# Designing a minibinder for an archaeal PadR family transcriptional regulator

Target, an archaeal PadR family transcriptional regulator: MVKVDSLVKLHALISLNNKEKNGYELMKEVEEKTNKKISASHIYPFLKELKENYLVSYRQFGREKVYNLTEAGTKFVNDTLLKFNDIIQESLKRKITKCTHCGCEVYNNKYNEIVNGKKLAFCCCHCADSYKKGIKHEHNK

Starting minibinder: SGYTVEYDPDEDMLYIYDENGNQIARAFIADQPVEITLTHDGREYMVNYWPDSGGLEYRDEYVSYEVIQKAERIAVAVREALEEIENQ

Folding the sequences together gives this model.
């Protein structure tokens, strides 16, 4: 089972998913995206693993190789990206709270007040003040 | 070239030695460009080498003329070694 356990590996897969390319183009794109200088000996064992697992193929023109994802490779990359997206979305959901006054979803909310012995979340101090006064908060635009 | 070259096919590596037996470079030859890592005055430099055209691309800043001359000589040794490998 191929493991994608580094940003270098992830960006290499994303790069090939966008377009087939030679090793030089792949290396340059990965360096650009990771903002790192990388050695070919760092990435080529991964390309070999992908090929051995039928996820990547190449055509050879003299000493140059042009790499492409196979049908299985494209599925693997898409499944991998969906897994990362699910992790990100679940992390973000845990940080969403609702304003007690207006009901708006608040991202990574740090504003809370104690009202009648309960710690309540609000989107801002104005919503908290309106809640404590008993007035319905109008939706701001 | 005066350099001795050893080939490790398991790692796709060439190791380049001077006349005194000191390793002065290694070259990763699995693809083109070949990635040459050379040592000069205790520093390492990375150079991309295209055997088909003879082109060199220096990946470090502030590369001296002595390093350029060394890289060119190493590239000749690398090309000769690649031709030997391909003729087998």
């Amino acid at each position: 089972m191929v493991k994608v356990d580094s940003l270098v590996k992830l960006h290499a897969l994303i790069s090939l998913n966008n377009k087939e390319k030679n090793g030089y183009e792949l290396m340059k794109e990965v360096e650009e995206k990771t903002n790192k200088k990388i050695s070919a000996s760092h990435i080529y064992p991964f390309l070999k693993e992908l090929k051995e697992n039928y996820l990547v193929s190449y055509r050879q023109f003299g000493r140059e190789k042009v790499y492409n994802l196979t049908e299985a490779g494209t599925k693997f990359v898409n499944d991998t990206l969906l897994k990362f997206n699910d992790i990100i979305q679940e992390s973000l959901k845990r940080k969403i709270t609702k304003c007690t006054h207006c009901g708006c979803e608040v991202y990574n909310n740090k504003y809370n007040e104690i009202v009648n012995g309960k710690k309540l979340a609000f989107c801002c101090c104005h919503c908290a003040d309106s809640y404590k006064k008993g007035i319905k908060h109008e939706h701001n635009k | 070239s005066g350099y001795t070259v050893e080939y490790d096919p398991d790692e796709d590596m060439l190791y380049i030695y001077d006349e005194n037996g000191n390793q002065i470079a290694r070259a990763f030859i699995a693809d083109q460009p070949v990635e040459i890592t050379l040592t000069h005055d205790g520093r390492e430099y990375m150079v991309n080498y295209w055997p088909d055209s003879g082109g060199l691309e220096y990946r470090d800043e502030y590369v001296s003329y002595e390093v350029i001359q060394k890289a060119e000589r190493i590239a000749v040794a690398v090309r000769e070694a690649l031709e030997e490998i391909e003729n087998q």

All structures and mutation effects described here come from computation, not experiment.

1. The first step applies P51A+E57M to the starting design. Binder loop residue Pro51 rests against target Arg63, while strand residue Glu57 touches and hydrogen-bonds to target Tyr24. Our model estimates that the pair greatly diminishes binding. No reliable complex emerges. Methionine cannot replace glutamate's hydrogen bond, but either mutation could be responsible.

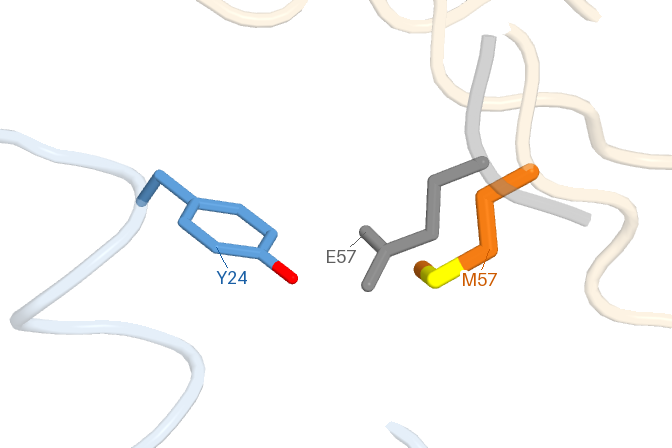
E57M beside target Tyr24, with the old side chain gray, the new one orange and target residues blue. Throughout, dashed lines are the polar contacts of just the one model drawn; the text follows the consensus of the predictions, so the two can differ.

2. Next comes E35L+R59Q. Binder Glu35, on a strand, hydrogen-bonds to target Ser39 and the Ala40 backbone. Binder loop residue Arg59 salt-bridges target Glu31 and makes backbone-mediated hydrogen bonds with Lys37 and Ile38. Placed in the running best, these mutations shift predicted binding very unfavorably. The binding mode becomes uncertain, plausibly because two charged anchors disappear together.

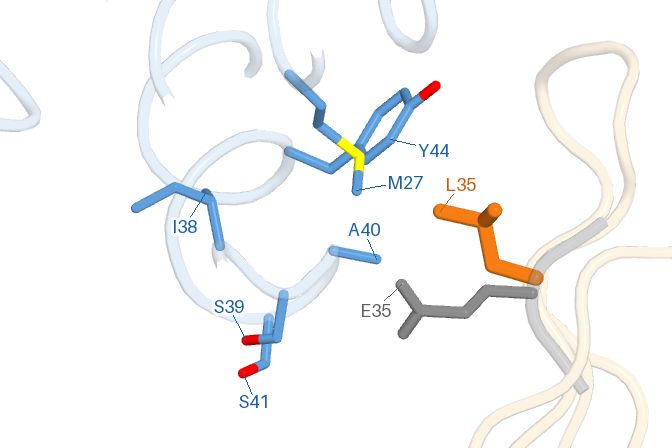
E35L near target Ser39, Ala40 and Ser41.

3. F28R+D31L changes binder Phe28, a strand residue lying against target Ala40 and Tyr44, and loop residue Asp31, which hydrogen-bonds to target Tyr44, Tyr67 and the Lys65 backbone. Checked in silico, this looks like a major downgrade. The model finds no convincing placement. A charge may suit Phe28's largely nonpolar site poorly, though leucine's share is unknown.

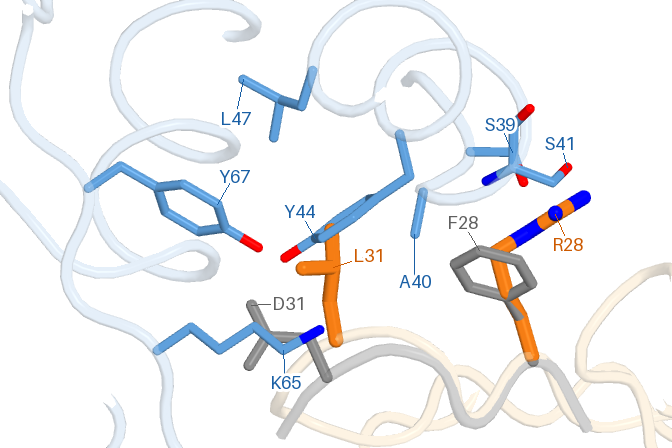
F28R+D31L laid onto the earlier design's pose, near target Ala40, Tyr44 and Tyr67.

4. E86W replaces a glutamate on the binder's helix that salt-bridges target Arg63. If the binder undergoes this mutation, its complex is expected to form less readily. Tryptophan leans against Arg63, but that arginine loses its backbone hydrogen bond with binder Gln32 and its contact with Pro51. Bulk seems a poor substitute for complementary charge here.

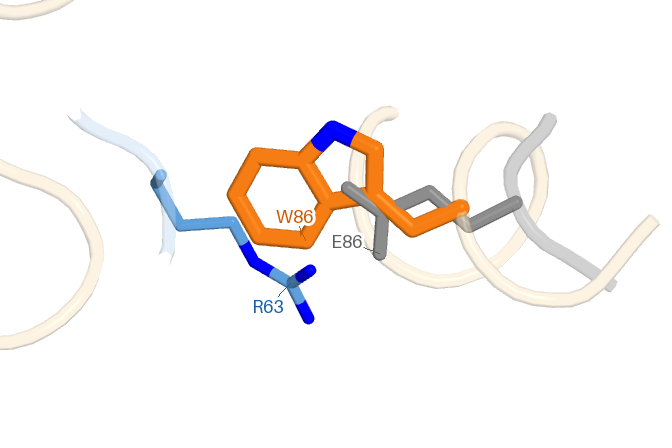
E86W beside target Arg63.

5. D31S shortens and neutralizes the binder loop residue that hydrogen-bonds to target Tyr44, Lys65 and Tyr67. For this variant, the predicted strength of binding grows, and it becomes the running best. Ser31 still touches Tyr44. The backbones of binder Ile29 and Ser31 now hydrogen-bond to target Arg63, as does Gln32's side chain, which also reaches Glu64. Several earlier bonds go, including binder Ala30's to Lys65 and Asp52's salt bridge with Arg63. The smaller residue may let the loop settle more comfortably.

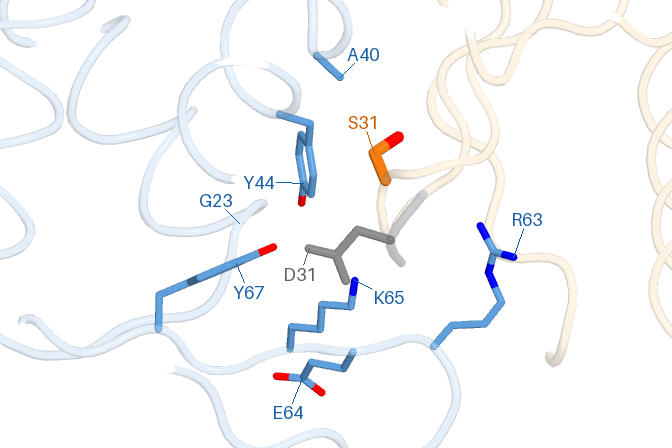
D31S among target Tyr44, Arg63, Lys65 and Tyr67.

6. Q32E+W50F alters binder Gln32, which hydrogen-bonds to target Arg63 and touches Glu64, and strand residue Trp50, which lies against target Tyr24. In a word, the prediction is worse. Glu32 gains a salt bridge with Arg63 but leaves Glu64, and the smaller Phe50 ring only grazes Tyr24. Either change could contribute.

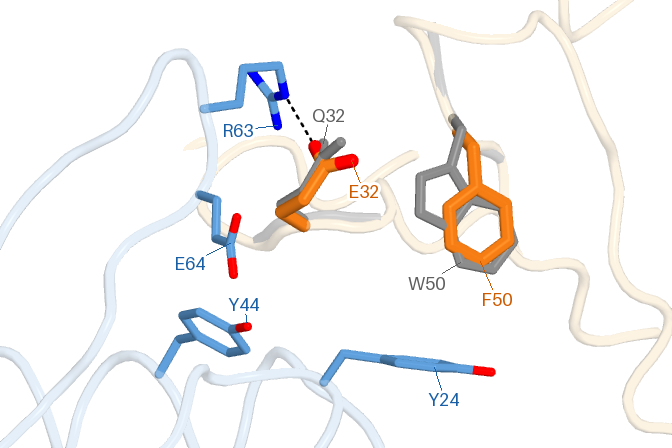
Q32E+W50F with target Tyr24, Arg63 and Glu64.

7. W50F+D60N combines the same change opposite target Tyr24 with a mutation of binder loop residue Asp60, which salt-bridges target Lys37. Our model estimates a large loss of binding. It yields no dependable arrangement of the two proteins. Less aromatic surface and a missing charge pair may both matter.

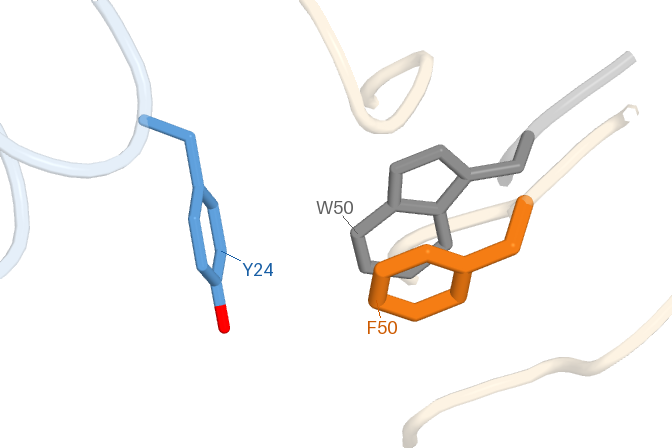
W50F beside target Tyr24.

8. Q32E alone adds a negative charge where binder Gln32 meets target Arg63 and Glu64. Placed in the running best, it shifts computed binding unfavorably. Glu32 touches both residues and salt-bridges Arg63, so the contacts do not readily explain the decline. Perhaps the cost of shedding water, or the proximity of acidic Glu64, outweighs the new attraction.

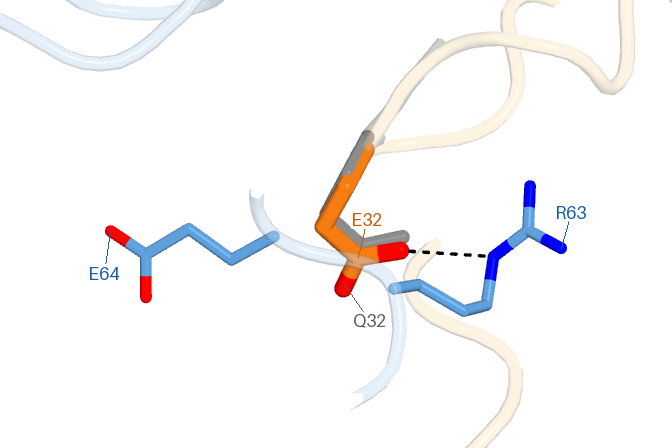
Q32E beside target Arg63 and Glu64.

9. F28R+Q32P replaces binder Phe28, now against target Ala40, Ser41 and Tyr44, and Gln32, beside Arg63 and Glu64. Checked in silico, the pair looks like a severe downgrade. No trustworthy complex results. Arginine removes the aromatic ring and proline restricts the loop backbone, but their effects cannot be separated.

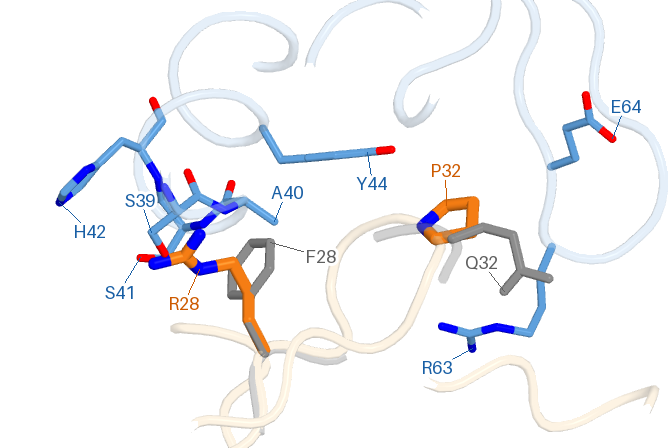
F28R+Q32P laid onto the earlier design's pose, near target Ala40, Tyr44, Arg63 and Glu64.

10. F28R+P51L changes the binder ring on target Ala40, Ser41 and Tyr44, along with Pro51, which now only brushes target Arg63. With these mutations, the complex is predicted to form far less readily. Its geometry is again unresolved. F28R is common to three such results, which casts suspicion on it, although it is never tested alone.

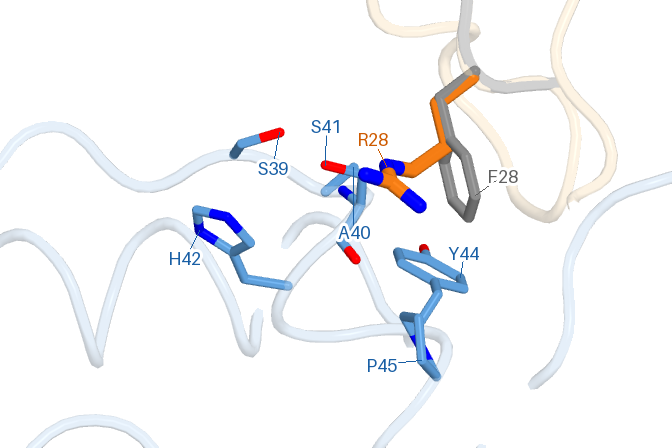
F28R laid onto the earlier design's pose, near target Ala40, Ser41 and Tyr44.

11. E66D shortens a residue on the binder's helix that has no consistent contact with the target. For this variant, the predicted strength of binding persists at about the same level. Asp66 also stays clear of the target and keeps the charge, which probably explains the indifference. The mutation is not carried forward.

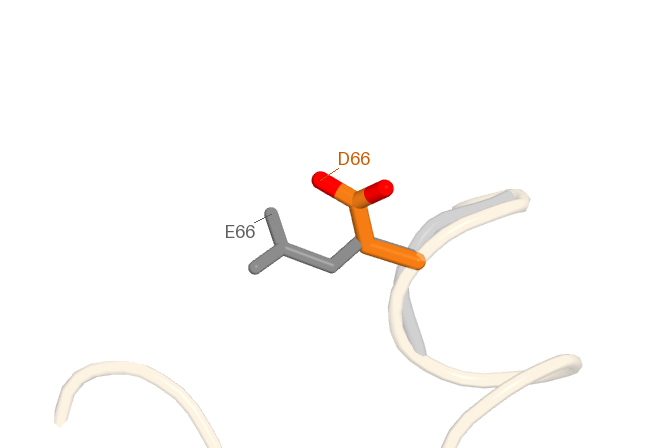
E66D, with no target residue close enough to draw.

12. R59A removes most of the binder side chain that pairs with target Glu31 and hydrogen-bonds to the Ile38 backbone. Summed up briefly, the prediction is much worse. The model cannot place the binder with confidence. Because this is a single mutation, it points to Arg59 as an anchor, probably through both its reach and its charge.

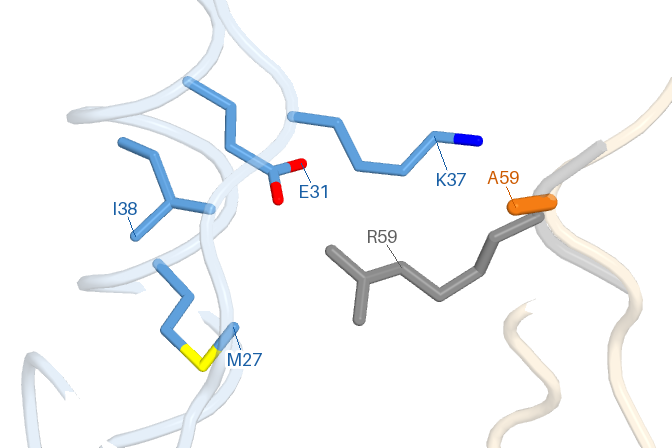
R59A laid onto the earlier design's pose, near target Glu31, Lys37 and Ile38.

13. R59W puts a large aromatic at the same binder position, facing target Glu31, Lys37 and Ile38. Our model estimates that it sharply diminishes binding. Trp59 touches Lys37 but makes none of arginine's polar bonds. Elsewhere, target Arg63 trades hydrogen bonds with binder Ile29, Ser31 and Gln32 for salt bridges with Asp52 and Glu86. Size evidently cannot replace arginine's chemistry.

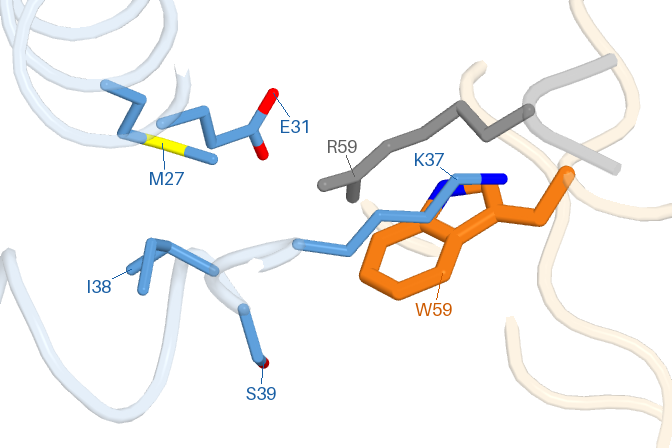
R59W near target Glu31, Lys37 and Ile38.

14. F28Y+Q32F adds a hydroxyl to the binder ring on target Ala40, Ser41 and Tyr44, and replaces the glutamine beside Arg63 and Glu64. Placed in the running best, the pair shifts predicted binding favorably, and both mutations are carried forward. Tyr28 keeps the old contacts. Phe32 lies against Arg63 and Glu64, and its backbone hydrogen-bonds to Tyr44. Arg63 gives up hydrogen bonds to this binder loop but regains salt bridges with Asp52 and Glu86. An aromatic face can suit arginine, yet neither mutation can be credited alone.

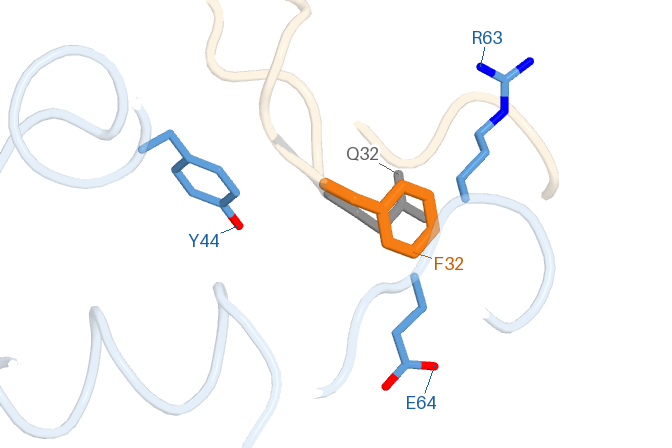
Q32F with target Tyr44, Arg63 and Glu64.

15. P33F+G55A changes binder loop residue Pro33, which touches target Tyr24, and strand residue Gly55, which has no lasting target contact. Checked in silico, this looks like a downgrade. Phe33 reaches target Tyr24, Met27, Ala40 and Tyr44, and its neighbors gain contacts, while Ala55 makes none. However, binder Phe32 loses its hydrogen bond to Tyr44, and Pro51 leaves Arg63. Proline may be holding the loop in shape, or the added methyl at position 55 may strain the fold.

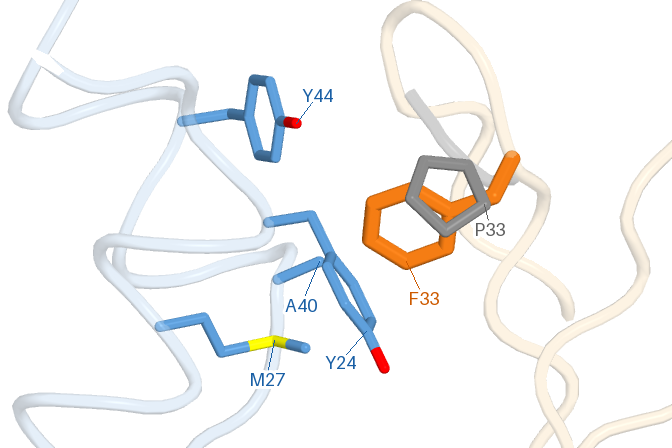
P33F among target Tyr24, Met27, Ala40 and Tyr44.

16. E35Y replaces the binder glutamate that hydrogen-bonds to target Ser39 and the Ala40 backbone. If the binder undergoes this mutation, its complex is expected to form much less readily. No credible binding mode appears. These target residues sit at the start of a helix, where exposed backbone NH groups favor a carboxylate, a role that tyrosine, like leucine earlier, probably cannot fill.

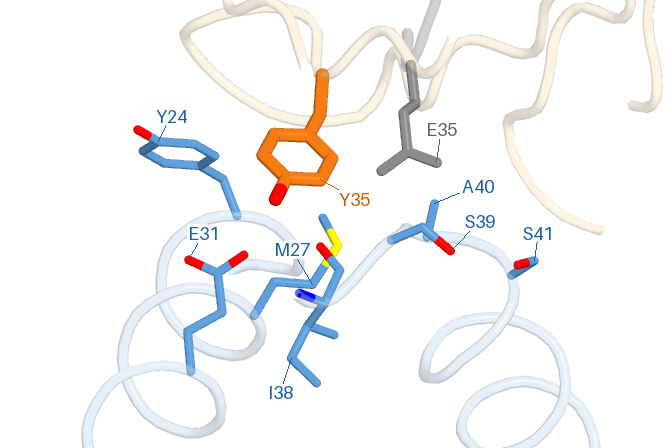
E35Y near target Ser39, Ala40 and Ser41.

17. F32E exchanges the binder ring lying on target Arg63 and Glu64 for an acid. For this variant, the predicted strength of binding shrinks greatly. Glu32 salt-bridges Arg63, but the binder shifts position. Binder Asp12 picks up target Lys65, while the Tyr28–Ser41, Ser31–Tyr44 and Glu35–Ser39 binder–target interactions are disrupted. As in step 8, a new salt bridge seems not to repay the cost of a charge here.

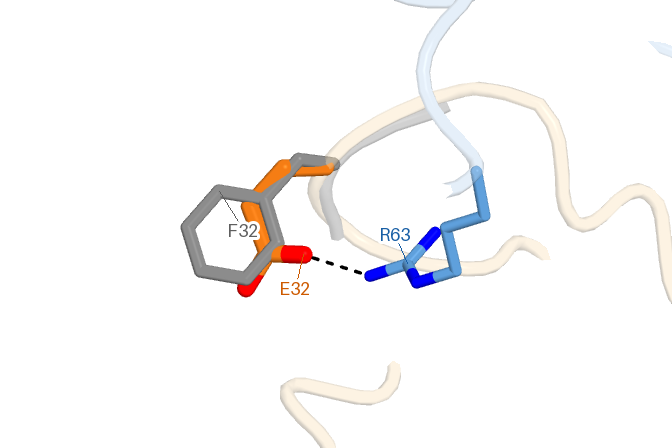
F32E beside target Arg63, with the old binder laid onto the new pose.

18. S31D+F32E makes two neighboring binder residues acidic: Ser31, against target Tyr44, and Phe32, against Arg63 and Glu64. The computed verdict, in short, is far worse. Asp31 touches Tyr44 and Lys65 and hydrogen-bonds to Tyr67, while Glu32 touches Arg63 and bonds to the Glu64 backbone. Binder Tyr28 loses target Ser41. The restored aspartate does not rescue F32E, suggesting that this loop does better uncharged.

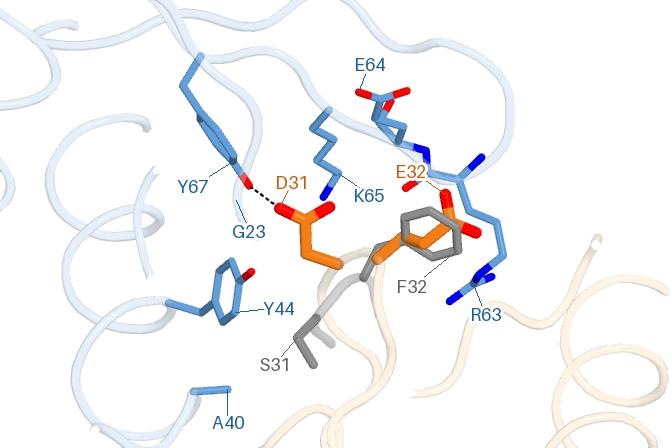
S31D+F32E with target Tyr44, Arg63, Glu64, Lys65 and Tyr67.

19. S31I+E35H alters binder Ser31, beside target Tyr44, and Glu35, bonded to Ser39 and Ala40. Our model estimates a steep drop in binding. The complex has no well-defined structure. Losing the carboxylate fits the other results at position 35, though branched isoleucine may also crowd the loop.

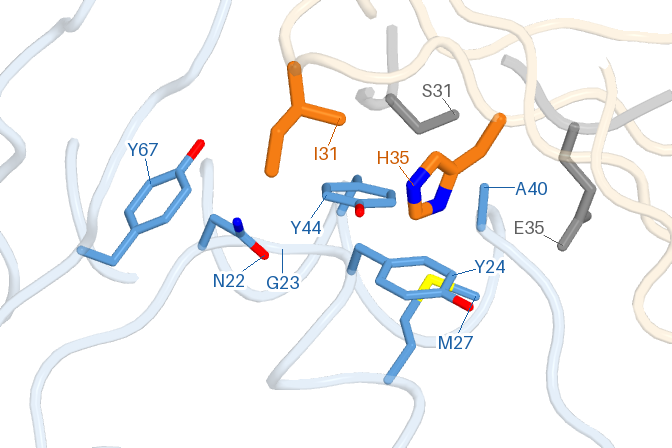
S31I+E35H near target Tyr24, Ala40 and Tyr44.

The best design overall comes from step 14 and carries F28Y+D31S+Q32F. It is predicted to bind far better than the starting design, with a confidently modelled interface.

Final minibinder: SGYTVEYDPDEDMLYIYDENGNQIARAYIASFPVEITLTHDGREYMVNYWPDSGGLEYRDEYVSYEVIQKAERIAVAVREALEEIENQ

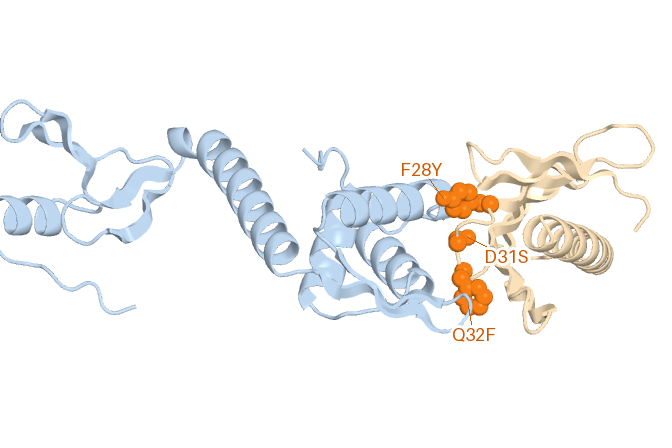
The whole final complex, with the target pale blue, the binder pale orange and side chains that differ from the start as orange spheres.

For this target, the predictions favor two charged anchors on the binder: Arg59, facing target Glu31 and the Ile38 backbone, and Glu35, facing Ser39 and Ala40. Single mutations at either are predicted to be very costly. They also favor acidic Glu86 over tryptophan beside target Arg63, which pairs with binder Asp52 as well.

Around target Ala40, Ser41 and Tyr44, the preferred design has an aromatic at binder position 28 and a small, neutral serine at 31. Position 32, against target Arg63 and Glu64, does best as phenylalanine, tested together with Tyr28. Binder Pro33, Trp50 and Glu57 around target Tyr24, Pro51 by Arg63, and Asp60 opposite Lys37 seem worth keeping, although they are only ever mutated in pairs.

The predictions argue against glutamate at 32, despite its salt bridge, against replacing the charged anchors with bulk, and, less directly, against arginine at 28.